Student: Which surface of the target does this nanobody cover? The target is a DUF4248 domain-containing protein from Bacteroidaceae: MKEEMEKDERFIIRTYEKAELAHLYNPNMPLVSAMRKLRAWIRRNRQLTDALTATGENKRDHSYTPRQVSLIVAVLGEP

The starting binder is: QVQLQESGGGLVQPGGSLRLSCAASGRTDGIDFASWFRQAPGKEREFVAVAFWSIDLTFYADSVQGRFTVSRDDAKNTVYLQMNSLKPEDTAVYYCAIAVLDYDGRLTQYWGQGTQVTVSS

In silico complex, binder last:
């Protein structure tokens, strides 16, 4: 439902499942597509990718840590 | 509540320089990072640069690396974007976004109104 309500729903920096964060950025597409798009957006910025690697991000992880979420939001804007 | 005042845009020839400023006022304790974005007509908004307050870290989009420098003046709650070696493809409305993080981990991004930068002969 498209809302027209006042938005005071603010994004919270916390641990997110990767799928959870991808859905927030692209809620109107299938989750596999949203995940692929989020990964592509992150890869567009080499410094972001390097910063995520420096925090120990592993492709097998299902979640982003709060630090990783902050880095992503700083580059992509909040969802 | 935070208000942003952006300034420094304008018309400049290729190869020229401009410095954008984004001054934050209001409840500015807790600023975590400040980002610059830009949007050209008909294109998606794109990331330009970010500076973090809590750690000494800055990022740039690949397209501006080496030409743009983000900096801050903590006493004035102001972030700057120094743009050198400007190209016509840098023409866009530039937006400052300042993120404030409260103790509960809630992040609020405040956006400036945008300032036009035009690089043209």
């Amino acid at each position: 439902m498209k809302e027209e309500m006042e938005k005071d729903e603010r994004f919270i920096i916390r641990t997110y499942e990767k799928a959870e964060l991808a859905h927030l950025y692209n809620p109107n597409m299938p989750l596999v597509s949203a995940m692929r798009k989020l990964r592509a957006w992150i890869r567009r910025n080499r410094q972001l990718t390097d910063a995520l690697t420096a925090t120990g991000e592993n492709k097998r992880d299902h979640s982003y840590t709060p630090r990783q979420v902050s880095l992503i939001v700083a580059v992509l804007g909040e969802p | 509540q935070v208000q942003l005042q952006e300034s420094g845009g304008g018309l400049v020839q290729p190869g020229g320089s401009l410095r954008l400023s984004c001054a934050a006022s209001g409840r500015t304790d807790g600023i975590d990072f400040a980002s610059w974005f830009r949007q050209a007509p008909g294109k998606e908004r794109e990331f330009v640069a970010v500076a973090f307050w809590s750690i000494d870290l800055t990022f740039y989009a690949d397209s501006v690396q080496g030409r743009f420098t983000v900096s801050r003046d903590d006493a004035k709650n102001t972030v700057y974007l120094q743009m050198n070696s400007l190209k016509p493809e840098d023409t866009a409305v530039y937006y400052c976004a300042i993120a404030v993080l409260d103790y509960d981990g809630r992040l609020t991004q405040y956006w400036g109104q945008g300032t036009q930068v035009t690089v043209s002969s």

Tutor: It covers a largely hydrophobic helical patch around target Leu71, Val73, Ala74 and Val75, reaching Gln47, while CDR3 follows the target loop from Arg10 to Ile13. Numbering is sequential along each chain, with no antibody scheme. All structures and effects of swaps here are computed, not measured.

Student: What does I55D do? In CDR2, Ile55 rests against target Arg67.

Tutor: Predicted affinity increases, and this mutant becomes the reference, the design that later swaps build on and are compared with. Asp55 forms a salt bridge with Arg67, whose positive charge probably suits a carboxylate better than a hydrocarbon.

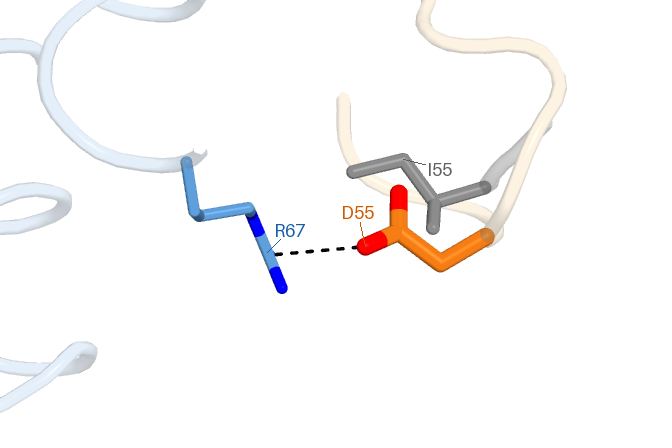
I55D beside target Arg67, with the old side chain gray, the new one orange and the target blue. Only one of the repeated predictions is pictured each time, with dashes for its possible hydrogen bonds; the text goes by what most predictions agree on, which may be fewer bonds.

Student: And Q109K, in CDR3? Gln109 only grazes target Gly77 and Glu78.

Tutor: It is predicted to be harmful and is dropped. Lys109 pairs with target Glu78, but binder Ser35 and Val50 lose their contacts with target Ala74, which may outweigh the salt bridge.

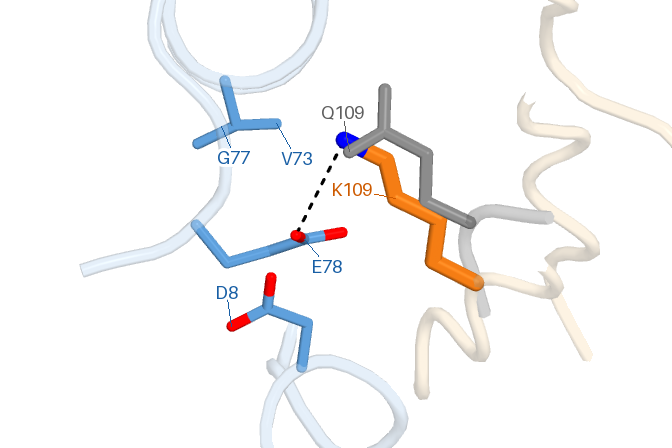
Q109K with target Val73, Gly77 and Glu78.

Student: Phe52 in CDR2 lies against target Ser70, Leu71 and Ala74. What about F52Y?

Tutor: It is predicted to be harmless, but no better, so the reference stands. Tyr52 keeps that packing and adds hydrogen bonds to Ser70 and the Leu71 backbone, perhaps just repaying the cost of taking its hydroxyl out of water.

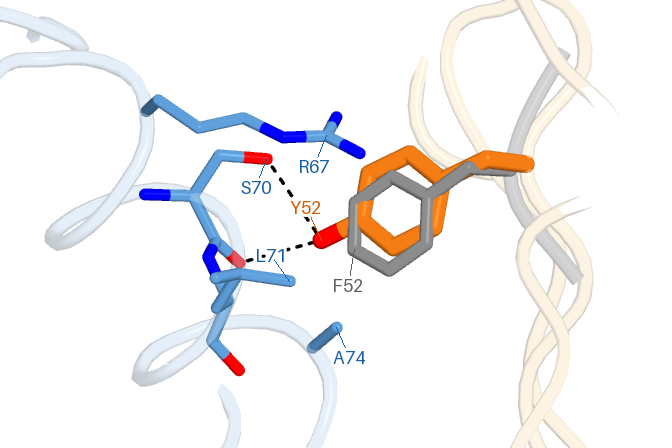
F52Y with target Ser70, Leu71 and Ala74.

Student: Suppose F33Y comes with G105N? Phe33 in CDR1 covers target Val73 and Ala74, and Gly105 in CDR3 shares a backbone hydrogen bond with target Ile13.

Tutor: Predicted affinity is about the same, and neither is kept. Those contacts persist, with Asn105 also leaning on Ile13, so both swaps seem to preserve the original roles.

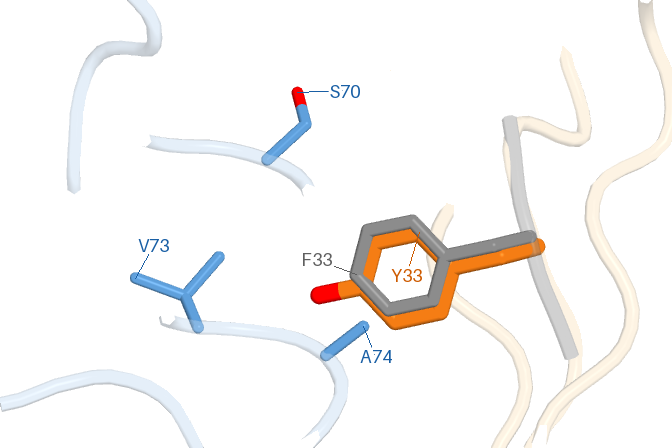
F33Y with target Ser70, Val73 and Ala74.

Student: How does F59Y fare? Phe59 in CDR2 touches target Gln47, Leu48, Ala51, Leu71 and Val75.

Tutor: It is expected to reduce affinity, so it is set aside. Tyr59 retains only Ala51 and Leu71, and the backbone of binder Tyr60 loses hydrogen bonds to target Asn45 and Gln47. This mostly nonpolar site probably accommodates the hydroxyl poorly.

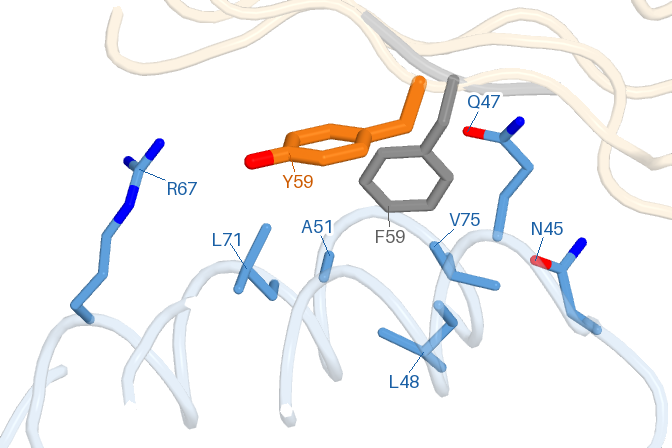
F59Y with target Asn45, Gln47, Ala51 and Leu71.

Student: What of D104R with Q109R? In CDR3, Asp104 brushes target Ile12, while Gln109 skims target Gly77 and Glu78.

Tutor: The mutant is about level by the score and is not adopted. Arg104 stays peripheral, while Arg109 makes a salt bridge with target Glu78 and a hydrogen bond to the target Val73 backbone. As with lysine, pairing charges here brings no evident gain.

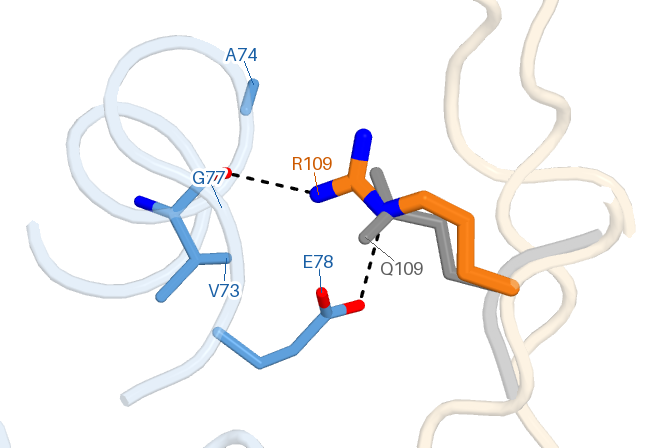
Q109R with target Val73 and Glu78.

Student: And F33M, replacing the ring over target Val73 and Ala74?

Tutor: Predicted affinity decreases sharply, so Phe33 stays. The binder cannot be placed with confidence, leaving no contacts to interpret. Since tyrosine is tolerated, this position may need a flat aromatic ring.

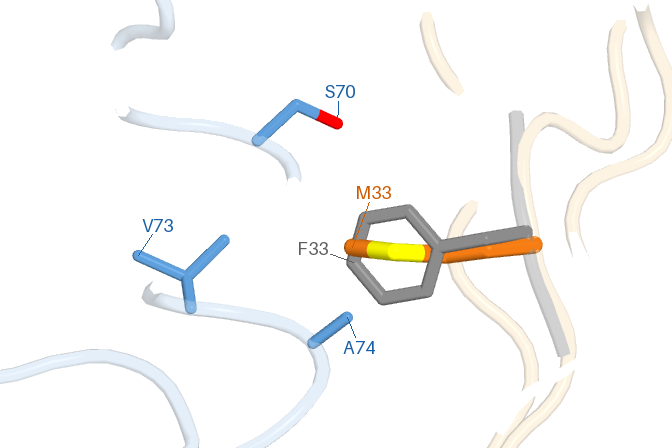
F33M with target Ser70, Val73 and Ala74.

Student: What happens with F59I, where phenylalanine spans the target patch between Gln47 and Val75?

Tutor: It is expected to enhance affinity and joins I55D in the reference. Ile59 touches just Gln47 and Val75, and binder Tyr60 now settles against Gln47, although binder Phe33 and Ser35 each give up a contact. A compact hydrophobic side chain may fit better, but the contacts alone do not explain the gain.

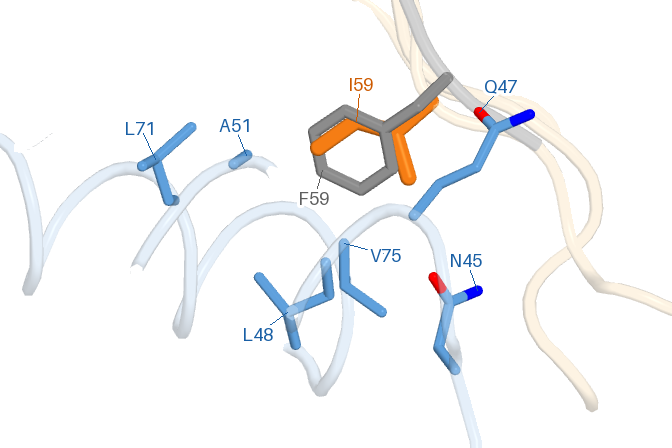
F59I with target Gln47, Leu71 and Val75.

Student: How about L101W plus G105V? Both CDR3 residues meet target Ile13, Leu101 by packing and Gly105 through its backbone.

Tutor: This mutant is far inferior by the score and is discarded. Trp101 still reaches Ile13, but Val105 loses the backbone bond and merely brushes target Ile12. Branched valine or bulky tryptophan could distort CDR3; their effects cannot be separated.

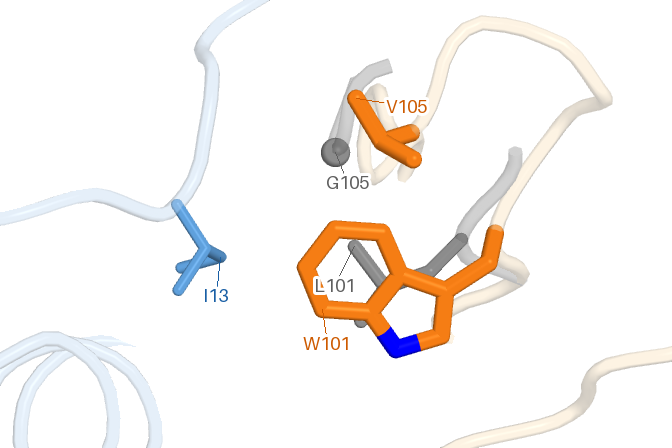
L101W and G105V with target Ile13.

Student: Leu107 in CDR3 has a backbone hydrogen bond with target Phe11 and touches target Glu78. What does L107F do?

Tutor: Predicted affinity decreases, so the reference is unchanged. Phe107 lies against target Ile13 but loses both earlier contacts, suggesting that the ring shifts the backbone pairing.

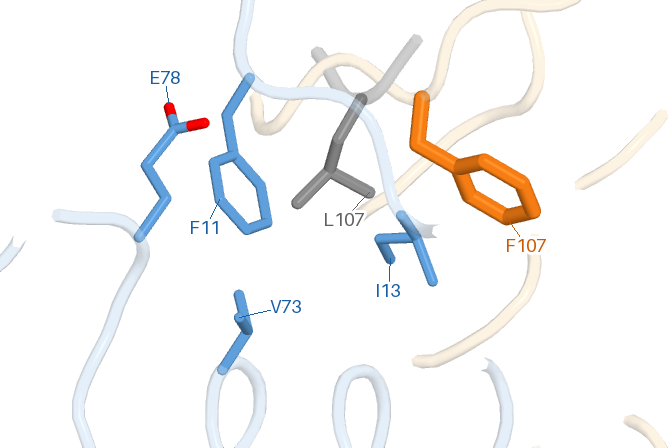
L107F with target Phe11, Ile13 and Glu78.

Student: And D102E with G105Y? In CDR3, Asp102 forms a salt bridge with target Arg10, and Gly105 bonds to the target Ile13 backbone.

Tutor: The pair is predicted to be harmless, with no gain to carry forward. Both interactions survive, probably because glutamate keeps the charge and tyrosine still permits the backbone bond.

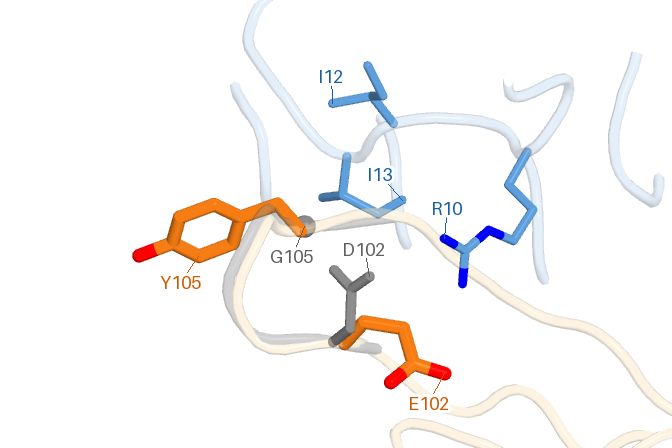
D102E and G105Y with target Arg10, Ile12 and Ile13.

Student: What about L107Y, at the leucine that meets target Phe11 and Glu78?

Tutor: It is inferior by the score and is left out. Tyr107 contacts target Phe11, Ile13 and Glu78, but its backbone bond to Phe11 disappears, as does binder Gly105's to Ile13. Extra packing apparently cannot make up for them.

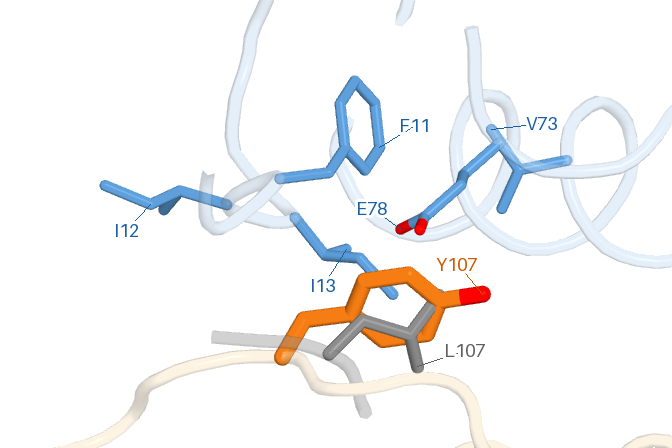
L107Y with target Phe11, Ile13 and Glu78.

Student: What follows from S35D with D102N? Ser35 in CDR1 lightly touches target Ala74, and binder Asp102 pairs with target Arg10.

Tutor: Together they are predicted to be very harmful, and neither is retained. No reliable arrangement of the complex emerges. Burying a charge near Ala74, losing the salt bridge, or both could be responsible.

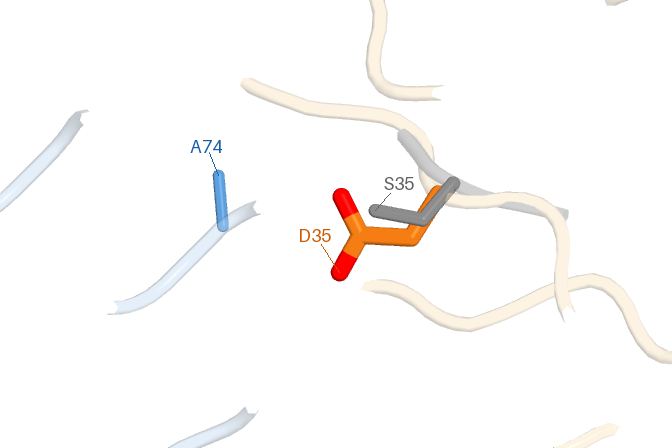
S35D near target Ala74, with the mutant laid onto the earlier design's pose.

Student: And I59R, where isoleucine sits against target Gln47 and Val75?

Tutor: It is expected to reduce affinity greatly, so Ile59 remains. The binder's placement becomes uncertain, but a long, charged side chain plausibly suits this nonpolar site even less than tyrosine does.

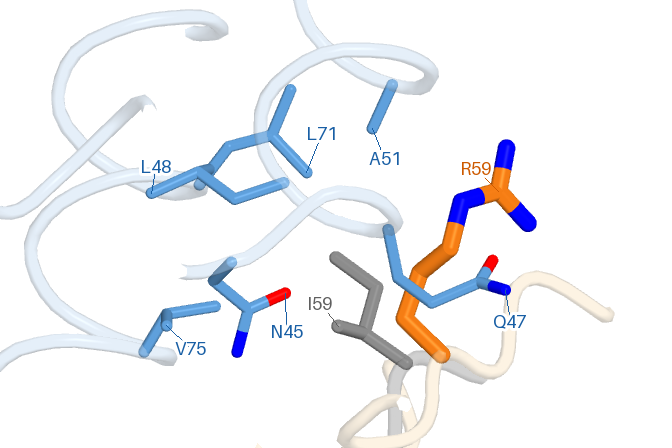
I59R with target Gln47, Leu48, Leu71 and Val75.

Student: Binder Asp104 hardly reaches target Ile12. What does D104E change?

Tutor: Predicted affinity holds steady, and so does the reference. Glu104 makes the same glancing contact, so its extra length seems to matter little.

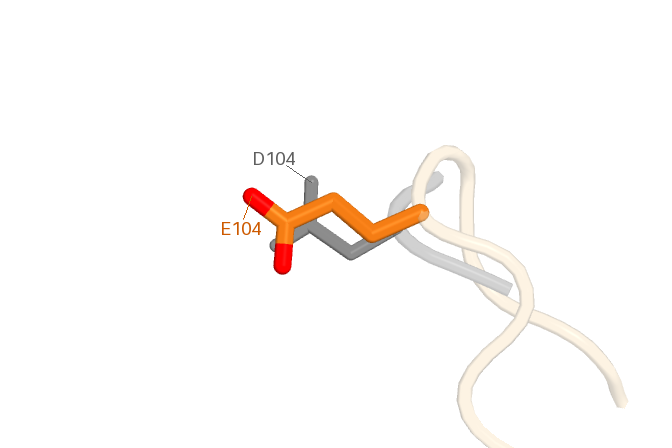
D104E, with no target residue close enough to draw.

Student: And D104Q, removing the charge from that aspartate near target Ile12?

Tutor: It is predicted to be harmless and is likewise not kept. Gln104 also just skims Ile12. Negative, neutral and positive residues all seem acceptable, as expected at an interface's edge.

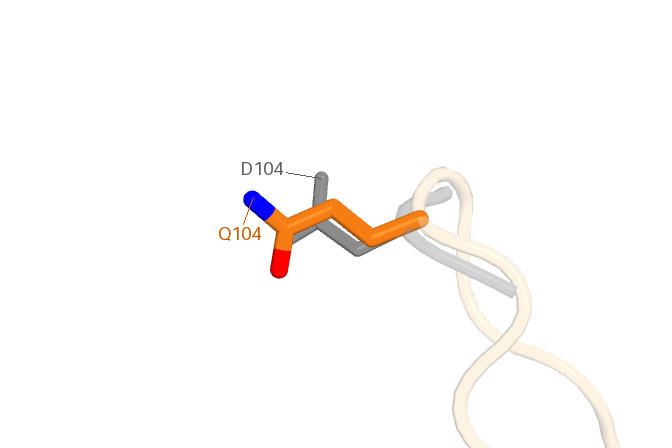
D104Q, with no target residue within drawing range.

Student: What about L107F with Q109M? Binder Leu107 meets target Phe11 and Glu78, while Gln109 scarcely contacts Glu78.

Tutor: The combination is predicted to be helpful and becomes the reference. Phe107 both packs against target Ile13 and shares a backbone hydrogen bond with it, while Met109 lies on target Val73 and Glu78. Binder Phe33 gains contact with target Ile13, Ser70 and Val73, though binder Leu101 leaves Ile13. Because L107F alone is unfavorable, methionine may let CDR3 settle differently around the ring. Whether Q109M would help alone is unknown.

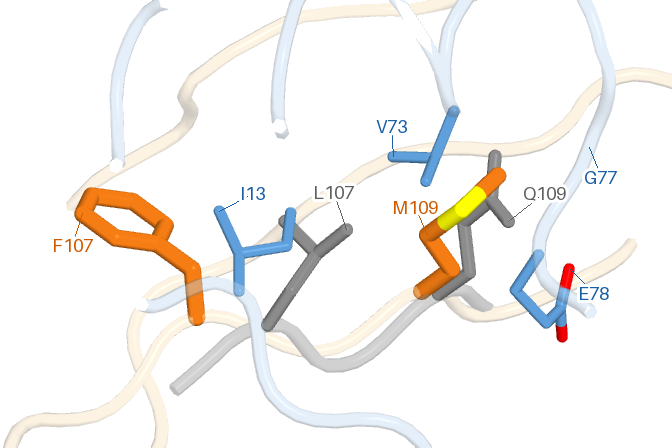
L107F and Q109M with target Ile13, Val73 and Glu78, with the old binder laid onto the new pose.

Student: Which design is best overall?

Tutor: The one carrying I55D, F59I, L107F and Q109M, which is far superior to the start by the score: QVQLQESGGGLVQPGGSLRLSCAASGRTDGIDFASWFRQAPGKEREFVAVAFWSDDLTIYADSVQGRFTVSRDDAKNTVYLQMNSLKPEDTAVYYCAIAVLDYDGRFTMYWGQGTQVTVSS

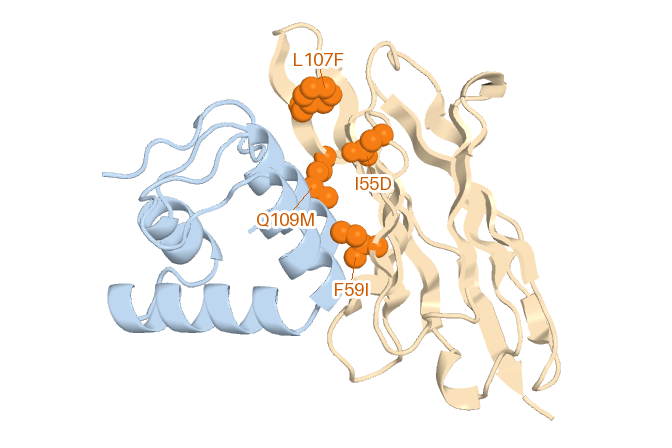
The final complex, target pale blue and binder pale orange, with side chains that differ from the start as orange spheres.

Student: So what does this target want from a binder?

Tutor: The predictions favor a hydrophobic face over the target helix around Ala74 and Val75, supplied by binder Phe33, Phe37, Phe47, Phe52 and Ile59. Aromatic rings suit positions 33 and 52, and compact, nonpolar isoleucine does best among the residues tried at 59. Around that core, they favor acidic residues at binder 55 and 102, facing target Arg67 and Arg10. CDR3 does best when it keeps backbone hydrogen bonding to the target loop, with Phe107 and Met109 together, while position 104 is permissive.

They argue against methionine at binder 33, tyrosine or arginine at 59, lysine at 109, and a ring introduced alone at 107. The pairs L101W with G105V and S35D with D102N are also strongly disfavored, though the blame within each is unresolved.